The target is a helix-turn-helix family protein from Vibrio.

Target sequence: MDYVNMSIGSVLKDRRIELNVKQEDIAEQMKVTVQTVSKWERDITEPKANQVSKLSQILKISEKEICQGTIDKSDINDQEFIRRVGVLMKHVPHIEMLYGMHEYIPDQEGFLNMLAEASEFPYELFEQGRIESSKEQLEWAENGQIQFKDENTKTLFIEHHKRIVEGKKIK

Starting minibinder: SMSIKEVLVDAIDTVLSGELNKETLLEFIDDLKEHPEYADAVEELEEIAEKGPPNMKKKVIITITKVSFRYLRRKQ

The two are predicted to dock like this:
């Protein structure tokens, strides 16, 4: 049996994050302050028995998992796994996710066409997503947040992304 | 050894908890190496780890998503 040993606070925090819920949202539902939720998650205080019951319902985990401070990750069903992947995907701009996804699909053009048609997604937004992504890359390069192998690599990187952002091809 | 599902769940939780860094990425890579059908993803993640931030989180998320869809499709 494989499981992760955690405290009560860590179980509450991990599950809240998995659900993409803020501490304020938990506090509102529990009728407590945000500071109370924060203290629970940091193991400074423990929720009372009746609060554990409500937390179990809100966080969709068993009272046993909360009280034992243990989550058995091997018990996660596919629907919950897919939901967690969905939450994870919200942290990347949709255009970049879609573009990244098609790189591993054998029929890349077909994939993008099917998604555009099914979602009424305008193909032009792939270009907007490329532009927004390139603006981020340029910002990170300017702020010294990207480590380049040498100055030539940095120059080529910048020229590449500037061309995308400006939409220009100089002849 | 961890199953591919356990490896993916652990990686997702690491990212969502804000604990993704070079060390935790390398741990994910080591776990994923036990699953040779994902060797291409391992190579991609190793390049991501070498380059580091600021692109690391975004690229790791995209790779985790791709591997997760491949896992789910193989179960069907």

Nothing here is measured: all structures and effects on binding are a model's predictions.

## Mutant 1

Gly52Glu/Thr63Ile/Lys66Met is predicted to stabilize the complex greatly. On binder helix 4, Ile63 reaches target Tyr104, where threonine had no lasting contact. Met66 keeps Tyr104 but gives up lysine's contact with target Met101 and its salt bridge to Glu103. Loop residue Glu52 only grazes the target, while its neighbour Lys51 gains packing against target Ile146 and a backbone hydrogen bond to Gln147. Either region could supply the gain. All three mutations carry forward into the parent, our best design so far.

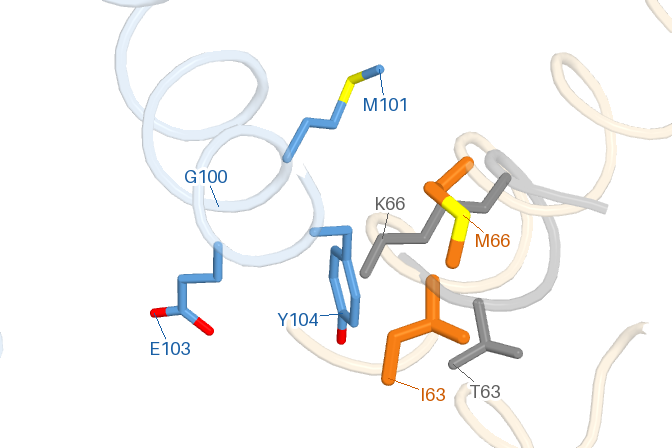
Lys66Met and Thr63Ile near target Met101, Glu103 and Tyr104, with old side chains gray, new ones orange and target residues blue. Throughout, dashed lines are the polar contacts of just the one model drawn; the description keeps to bonds found in a majority of the models.

## Mutant 2

Pro54Ser/Lys58Leu/Ile62Leu badly underperforms the parent in silico. It cannot be placed reliably, so we have only the old contacts. The binder's loop residue Pro54 rests on target Trp140 and Gln145, Lys58 pairs with target Glu96, and Ile62 fits against target Met97, Gly100 and Met101. A looser loop, a missing charge or altered branching could each be responsible.

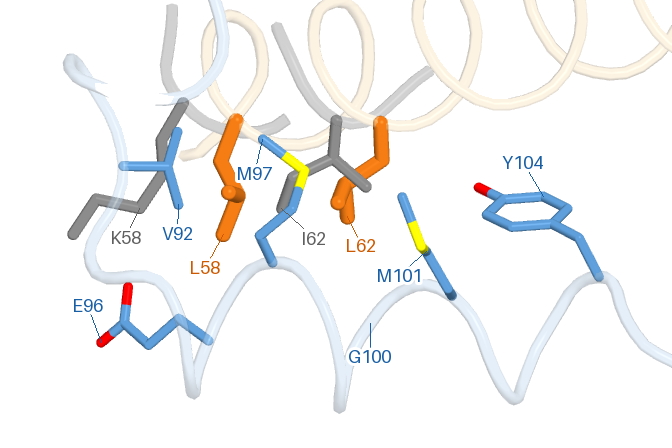
Ile62Leu and Lys58Leu with target Val92, Glu96, Met97 and Met101.

## Mutant 3

With Asp13Glu/Ile64Val, predicted affinity increases. On binder helix 1, Glu13 keeps the salt bridge to target Lys73 but loses the one to Arg84. The smaller Val64 still meets target Leu88, while binder Ile62 gains target Tyr104 and binder Thr65 gains target Met101. Helix 4 may be settling more snugly, though neither mutation is tested alone. This becomes the parent.

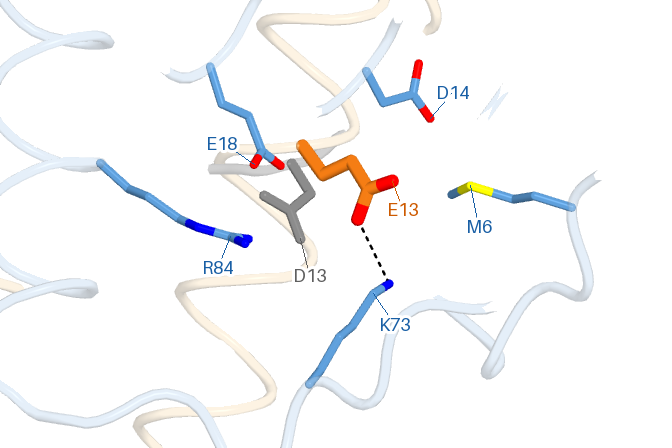
Asp13Glu among target Glu18, Lys73 and Arg84.

## Mutant 4

Glu50Tyr/Ile63Phe is predicted to destabilize the complex severely. Tyr50, on helix 3, lies against target Lys149, which glutamate only brushed, and Phe63 still contacts target Tyr104. But binder Ile62 and Thr65 lose their newly gained contacts, and binder Lys51 leaves target Phe148. The bulky rings may disturb their neighbours' fit.

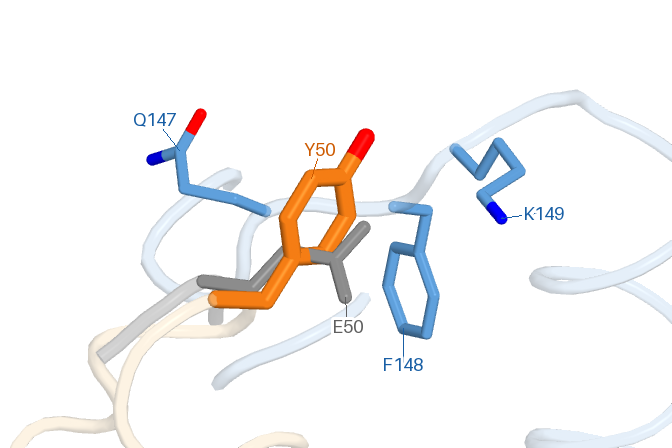
Glu50Tyr beside target Gln147, Phe148 and Lys149.

## Mutant 5

Predicted affinity decreases with Glu52Lys/Lys75Arg. In the binder's loop, Lys52 makes fuller contact with target Gln147. On helix 4, Arg75 preserves the salt bridge to target Asp78, without lysine's packing there. Binder Ile62 and Thr65 both lose target Met101, which may outweigh the added loop contact.

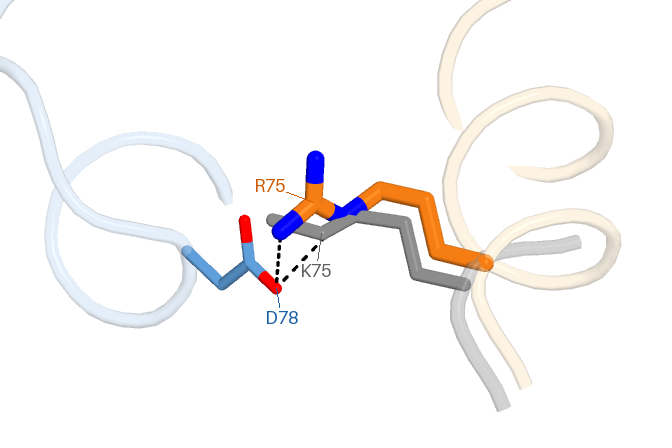
Lys75Arg next to target Asp78.

## Mutant 6

Glu6Ser/Asp31Tyr/Lys51His underperforms in silico. On helix 1, Ser6 loses glutamate's contact with target Ser74, while position 31, on helix 2, stays out of the interface. His51, on helix 3, retains target Ile146 and the backbone bond to Gln147, but loses Phe148. Lysine's long, flexible chain may suit that nonpolar patch better than a compact ring.

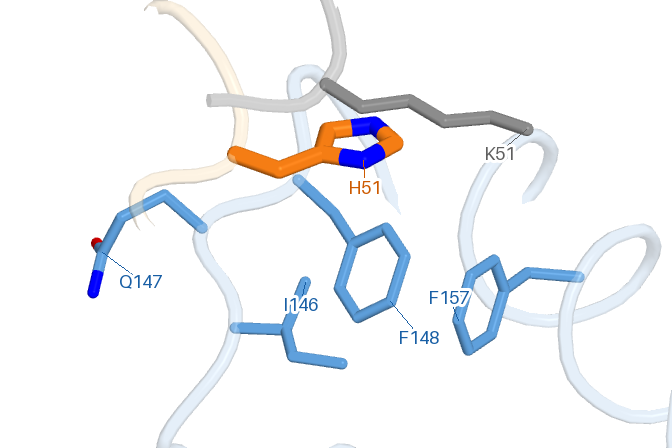
Lys51His with target Ile146, Gln147, Phe148 and Phe157.

## Mutant 7

For Glu13Asp/Pro53Gln/Ile61Val, predicted affinity decreases sharply. Binder position 13 switches its salt bridge from target Lys73 to Arg84. Gln53 adds a hydrogen bond to target Gln137, and Val61 keeps target Leu88 and Val92, although binder Thr65 loses target Met101. These contacts hardly explain so large a drop. Losing proline's stiffness in the loop, or some bulk on helix 4, may contribute.

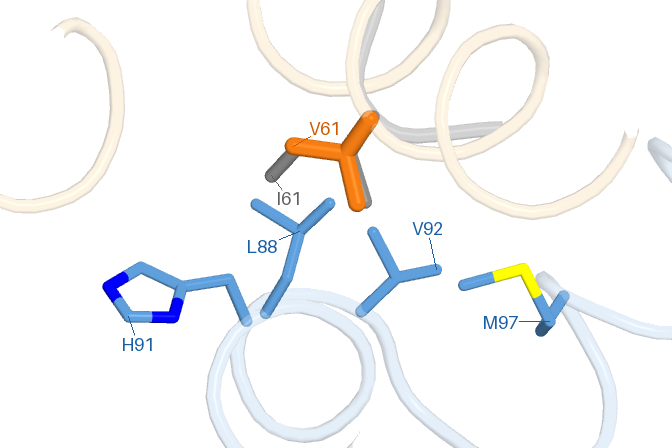
Ile61Val amid target Leu88, His91, Val92 and Met97.

## Mutant 8

Glu13Asp/Asn55Asp outperforms the parent in silico. The restored Asp13 bridges to both target Lys73 and Arg84, and no longer sits close to the like charge of target Glu18. In the loop, Asp55 keeps target Trp140 and adds a hydrogen bond to Gln137, which binder Lys59 now bonds with too. A carboxylate is a good hydrogen bond acceptor and may help organize this corner, but the two mutations share the credit. Both enter the new parent.

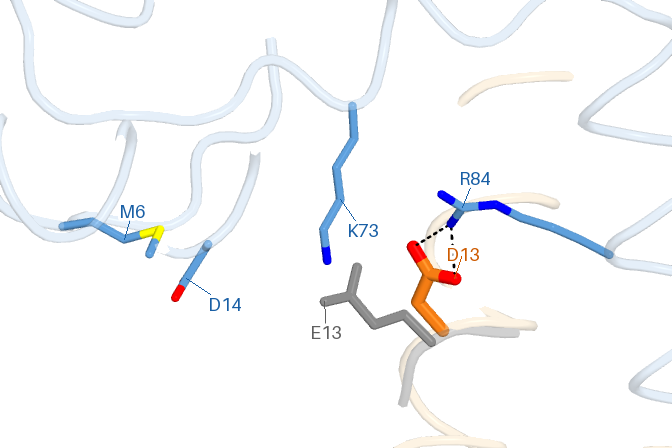
Glu13Asp near target Asp14, Lys73 and Arg84.

## Mutant 9

Glu6Lys/Lys51Arg/Pro53Arg is predicted to destabilize the complex strongly. Direct contacts change little: Lys6 still meets target Ser74, Arg51 keeps lysine's partners except target Phe148, and Arg53 merely skims the surface. Binder Lys59, however, loses its bond to target Gln137. Added positive charge or a more mobile loop could be the cost.

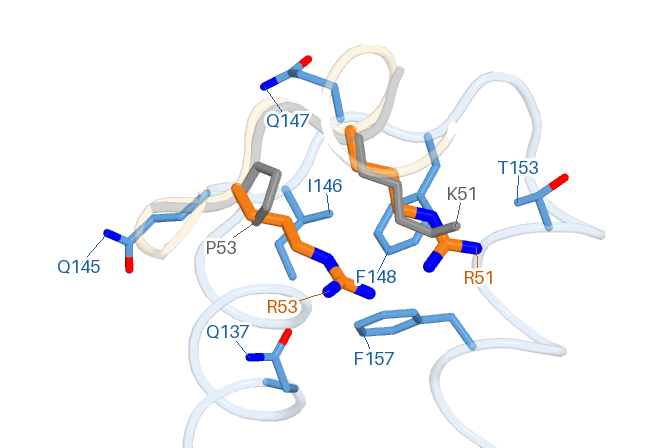
Lys51Arg and Pro53Arg with target Gln137, Ile146, Gln147, Phe148 and Phe157.

## Mutant 10

Pro54Ser/Ile62Lys underperforms by a wide margin in silico, and no dependable bound arrangement emerges. The parent's Ile62 nestles among target Met97, Gly100, Met101 and Tyr104, a largely nonpolar site that probably accommodates a charge poorly. Since the loop proline goes as well, we cannot separate the two effects.

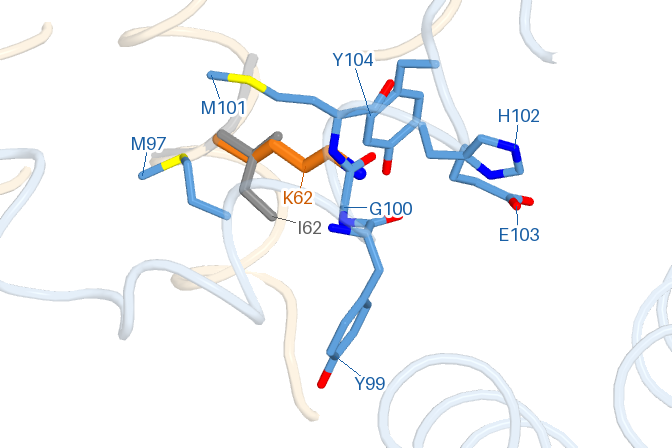
Ile62Lys, with the mutant overlaid on the parent's pose, near target Met97, Gly100, Met101 and Tyr104.

## Mutant 11

Asp55Asn/Val64Ile/Arg73Glu brings a large decrease in predicted affinity. Two of these mutations restore starting residues. Asn55 keeps target Trp140, but both binder hydrogen bonds to Gln137 disappear. Ile64 keeps target Leu88, but binder Thr65 loses target Met101. This mirrors the earlier gains and suggests that Asp55 and Val64 help, though the charge reversal at binder position 73, outside the interface, may also matter.

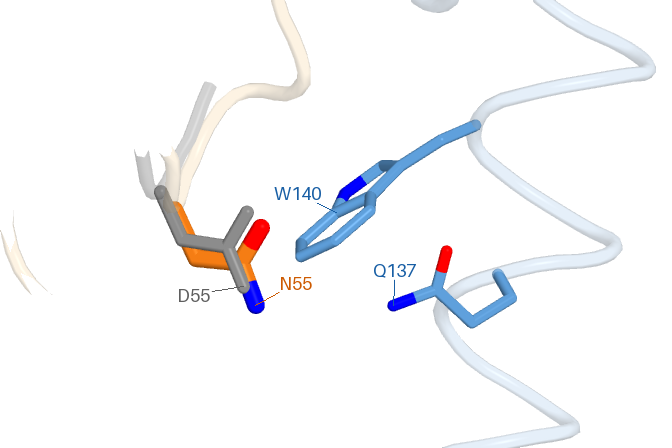
Asp55Asn beside target Gln137 and Trp140.

## Mutant 12

Pro54Ser/Ser68Val/Leu72Tyr is predicted to destabilize the complex greatly, leaving the binder's placement uncertain. On the parent's helix 4, little Ser68 sits against target Phe81 and Val85, and Leu72 against target Phe81 and Ile82. Larger side chains might crowd this surface, but Pro54Ser alone could account for the result.

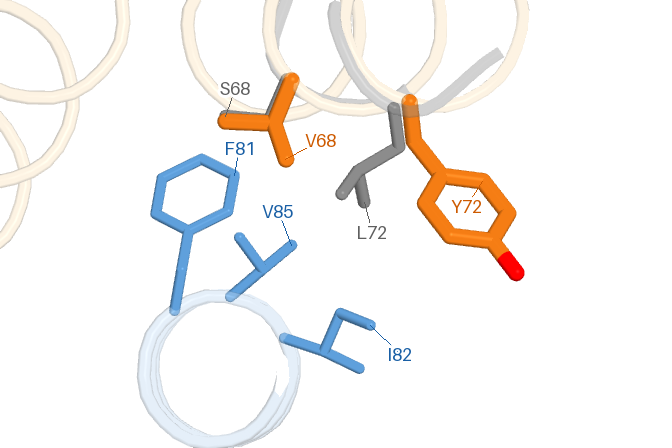
Leu72Tyr and Ser68Val, superimposed on the parent's pose, with target Phe81, Ile82 and Val85.

## Mutant 13

With Asp13Gln/Val15Trp, predicted affinity decreases steeply. Neutral Gln13 forfeits the salt bridges to target Lys73 and Arg84. Trp15, despite its size, only grazes target Leu88, where valine packed, and binder Val64 loses that leucine too. Helix 1 appears to sacrifice both charge pairing and close fit.

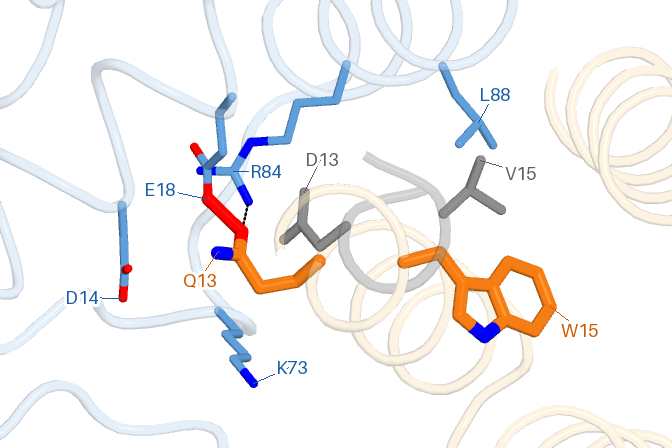
Asp13Gln and Val15Trp near target Lys73, Arg84 and Leu88.

## Mutant 14

Glu6Lys/Pro53Val heavily underperforms in silico. Lys6 comes away from target Ser74. Val53, like the proline, scarcely reaches the target, yet nearby binder Lys51 loses target Phe157 and its backbone bond to Gln147, and binder Glu50 loses target Lys149. Proline may therefore serve by holding its neighbours in position.

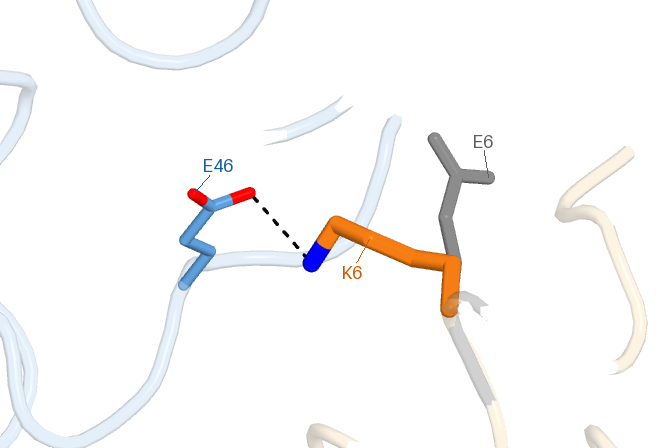
Glu6Lys and target Glu46, with the parent laid onto the mutant's pose.

## Mutant 15

Glu6Tyr/Pro54Leu is predicted to destabilize the complex severely, and its new contacts cannot be trusted. In the parent, Glu6 touches target Ser74 and Pro54 lies on target Trp140 and Gln145. Leucine is nonpolar, yet this mutant fares like those with serine at binder position 54. That hints at a need for proline's ring, although Tyr6 may contribute.

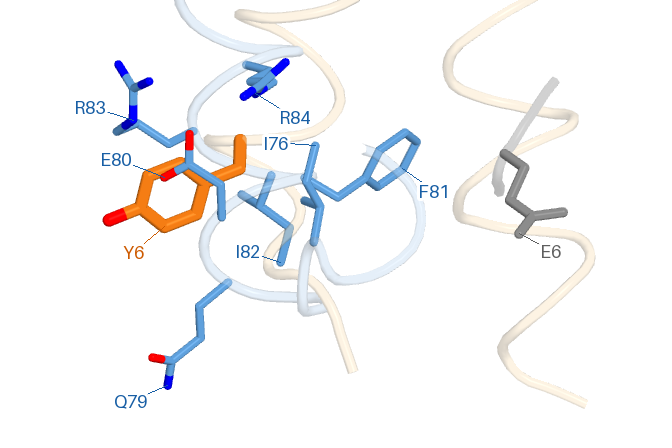
Glu6Tyr, placed in the parent's pose, with target Ile76, Phe81 and Arg84.

## Mutant 16

Predicted affinity decreases greatly for Leu16Ala/Lys51Leu. On helix 1, Leu16 spans target Val87, Leu88 and His91, whereas alanine only brushes Leu88. Leu51 keeps target Ile146, Phe148 and the backbone bond, but loses Phe157, and binder Lys59 lets go of target Gln137. Shorter side chains plausibly leave both patches less well covered.

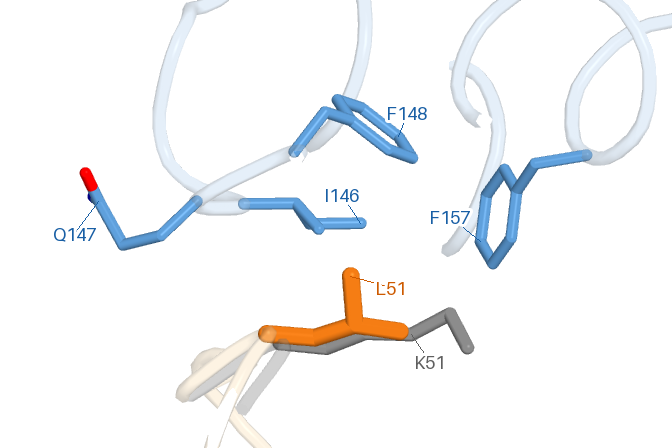
Lys51Leu among target Ile146, Gln147, Phe148 and Phe157.

## Mutant 17

Ile12Asp/Leu72His drastically underperforms in silico, with no reliable docked structure. The parent's Ile12 lies against target Arg84, Val85 and Leu88, and its Leu72 against target Phe81 and Ile82. Both replacements are more polar, and stripping water from them to cover this mostly hydrophobic face is probably costly.

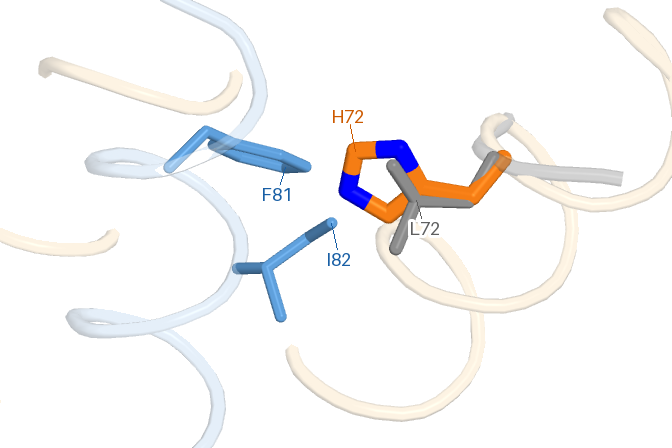
Leu72His, overlaid on the parent's pose, beside target Phe81 and Ile82.

## What the predictions favor

The best design is mutant 8, which carries Gly52Glu/Asn55Asp/Thr63Ile/Ile64Val/Lys66Met relative to the start and far outperforms it in silico.

Final sequence: SMSIKEVLVDAIDTVLSGELNKETLLEFIDDLKEHPEYADAVEELEEIAEKEPPDMKKKVIIIVTMVSFRYLRRKQ

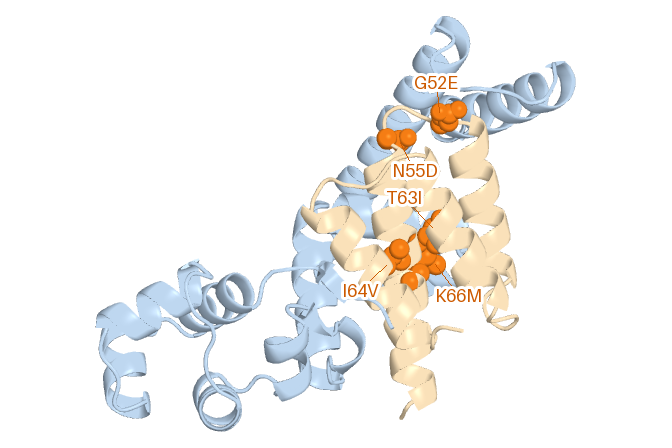
The final complex, with the target pale blue, the binder pale orange and side chains that differ from the start as orange spheres.

The predictions favor a closely fitted nonpolar face, though mutations always come in groups here, so each position's preference is an inference. Binder Leu8, Val9, Ile12, Val15 and Leu16, with Ile61, Val64, small Ser68 and Leu72, cover the target from Phe81 to Val92. Binder Ile62, Ile63, Thr65, Met66 and Phe69 extend that face around target Met101 and Tyr104.

At the edges, the predictions favor matched charges: binder Asp13 with target Lys73 and Arg84, binder Lys5 with target Asp78, and binder Lys58 with target Glu96. Around the binder's loop, they favor a long Lys51 across target Ile146, Phe148 and Phe157, prolines at 53 and 54, and Asp55 and Lys59 as hydrogen bond partners for target Gln137.

They argue against replacing those prolines, putting charged or polar groups at the hydrophobic positions, trimming binder Leu16, or introducing large rings where smaller side chains already fit.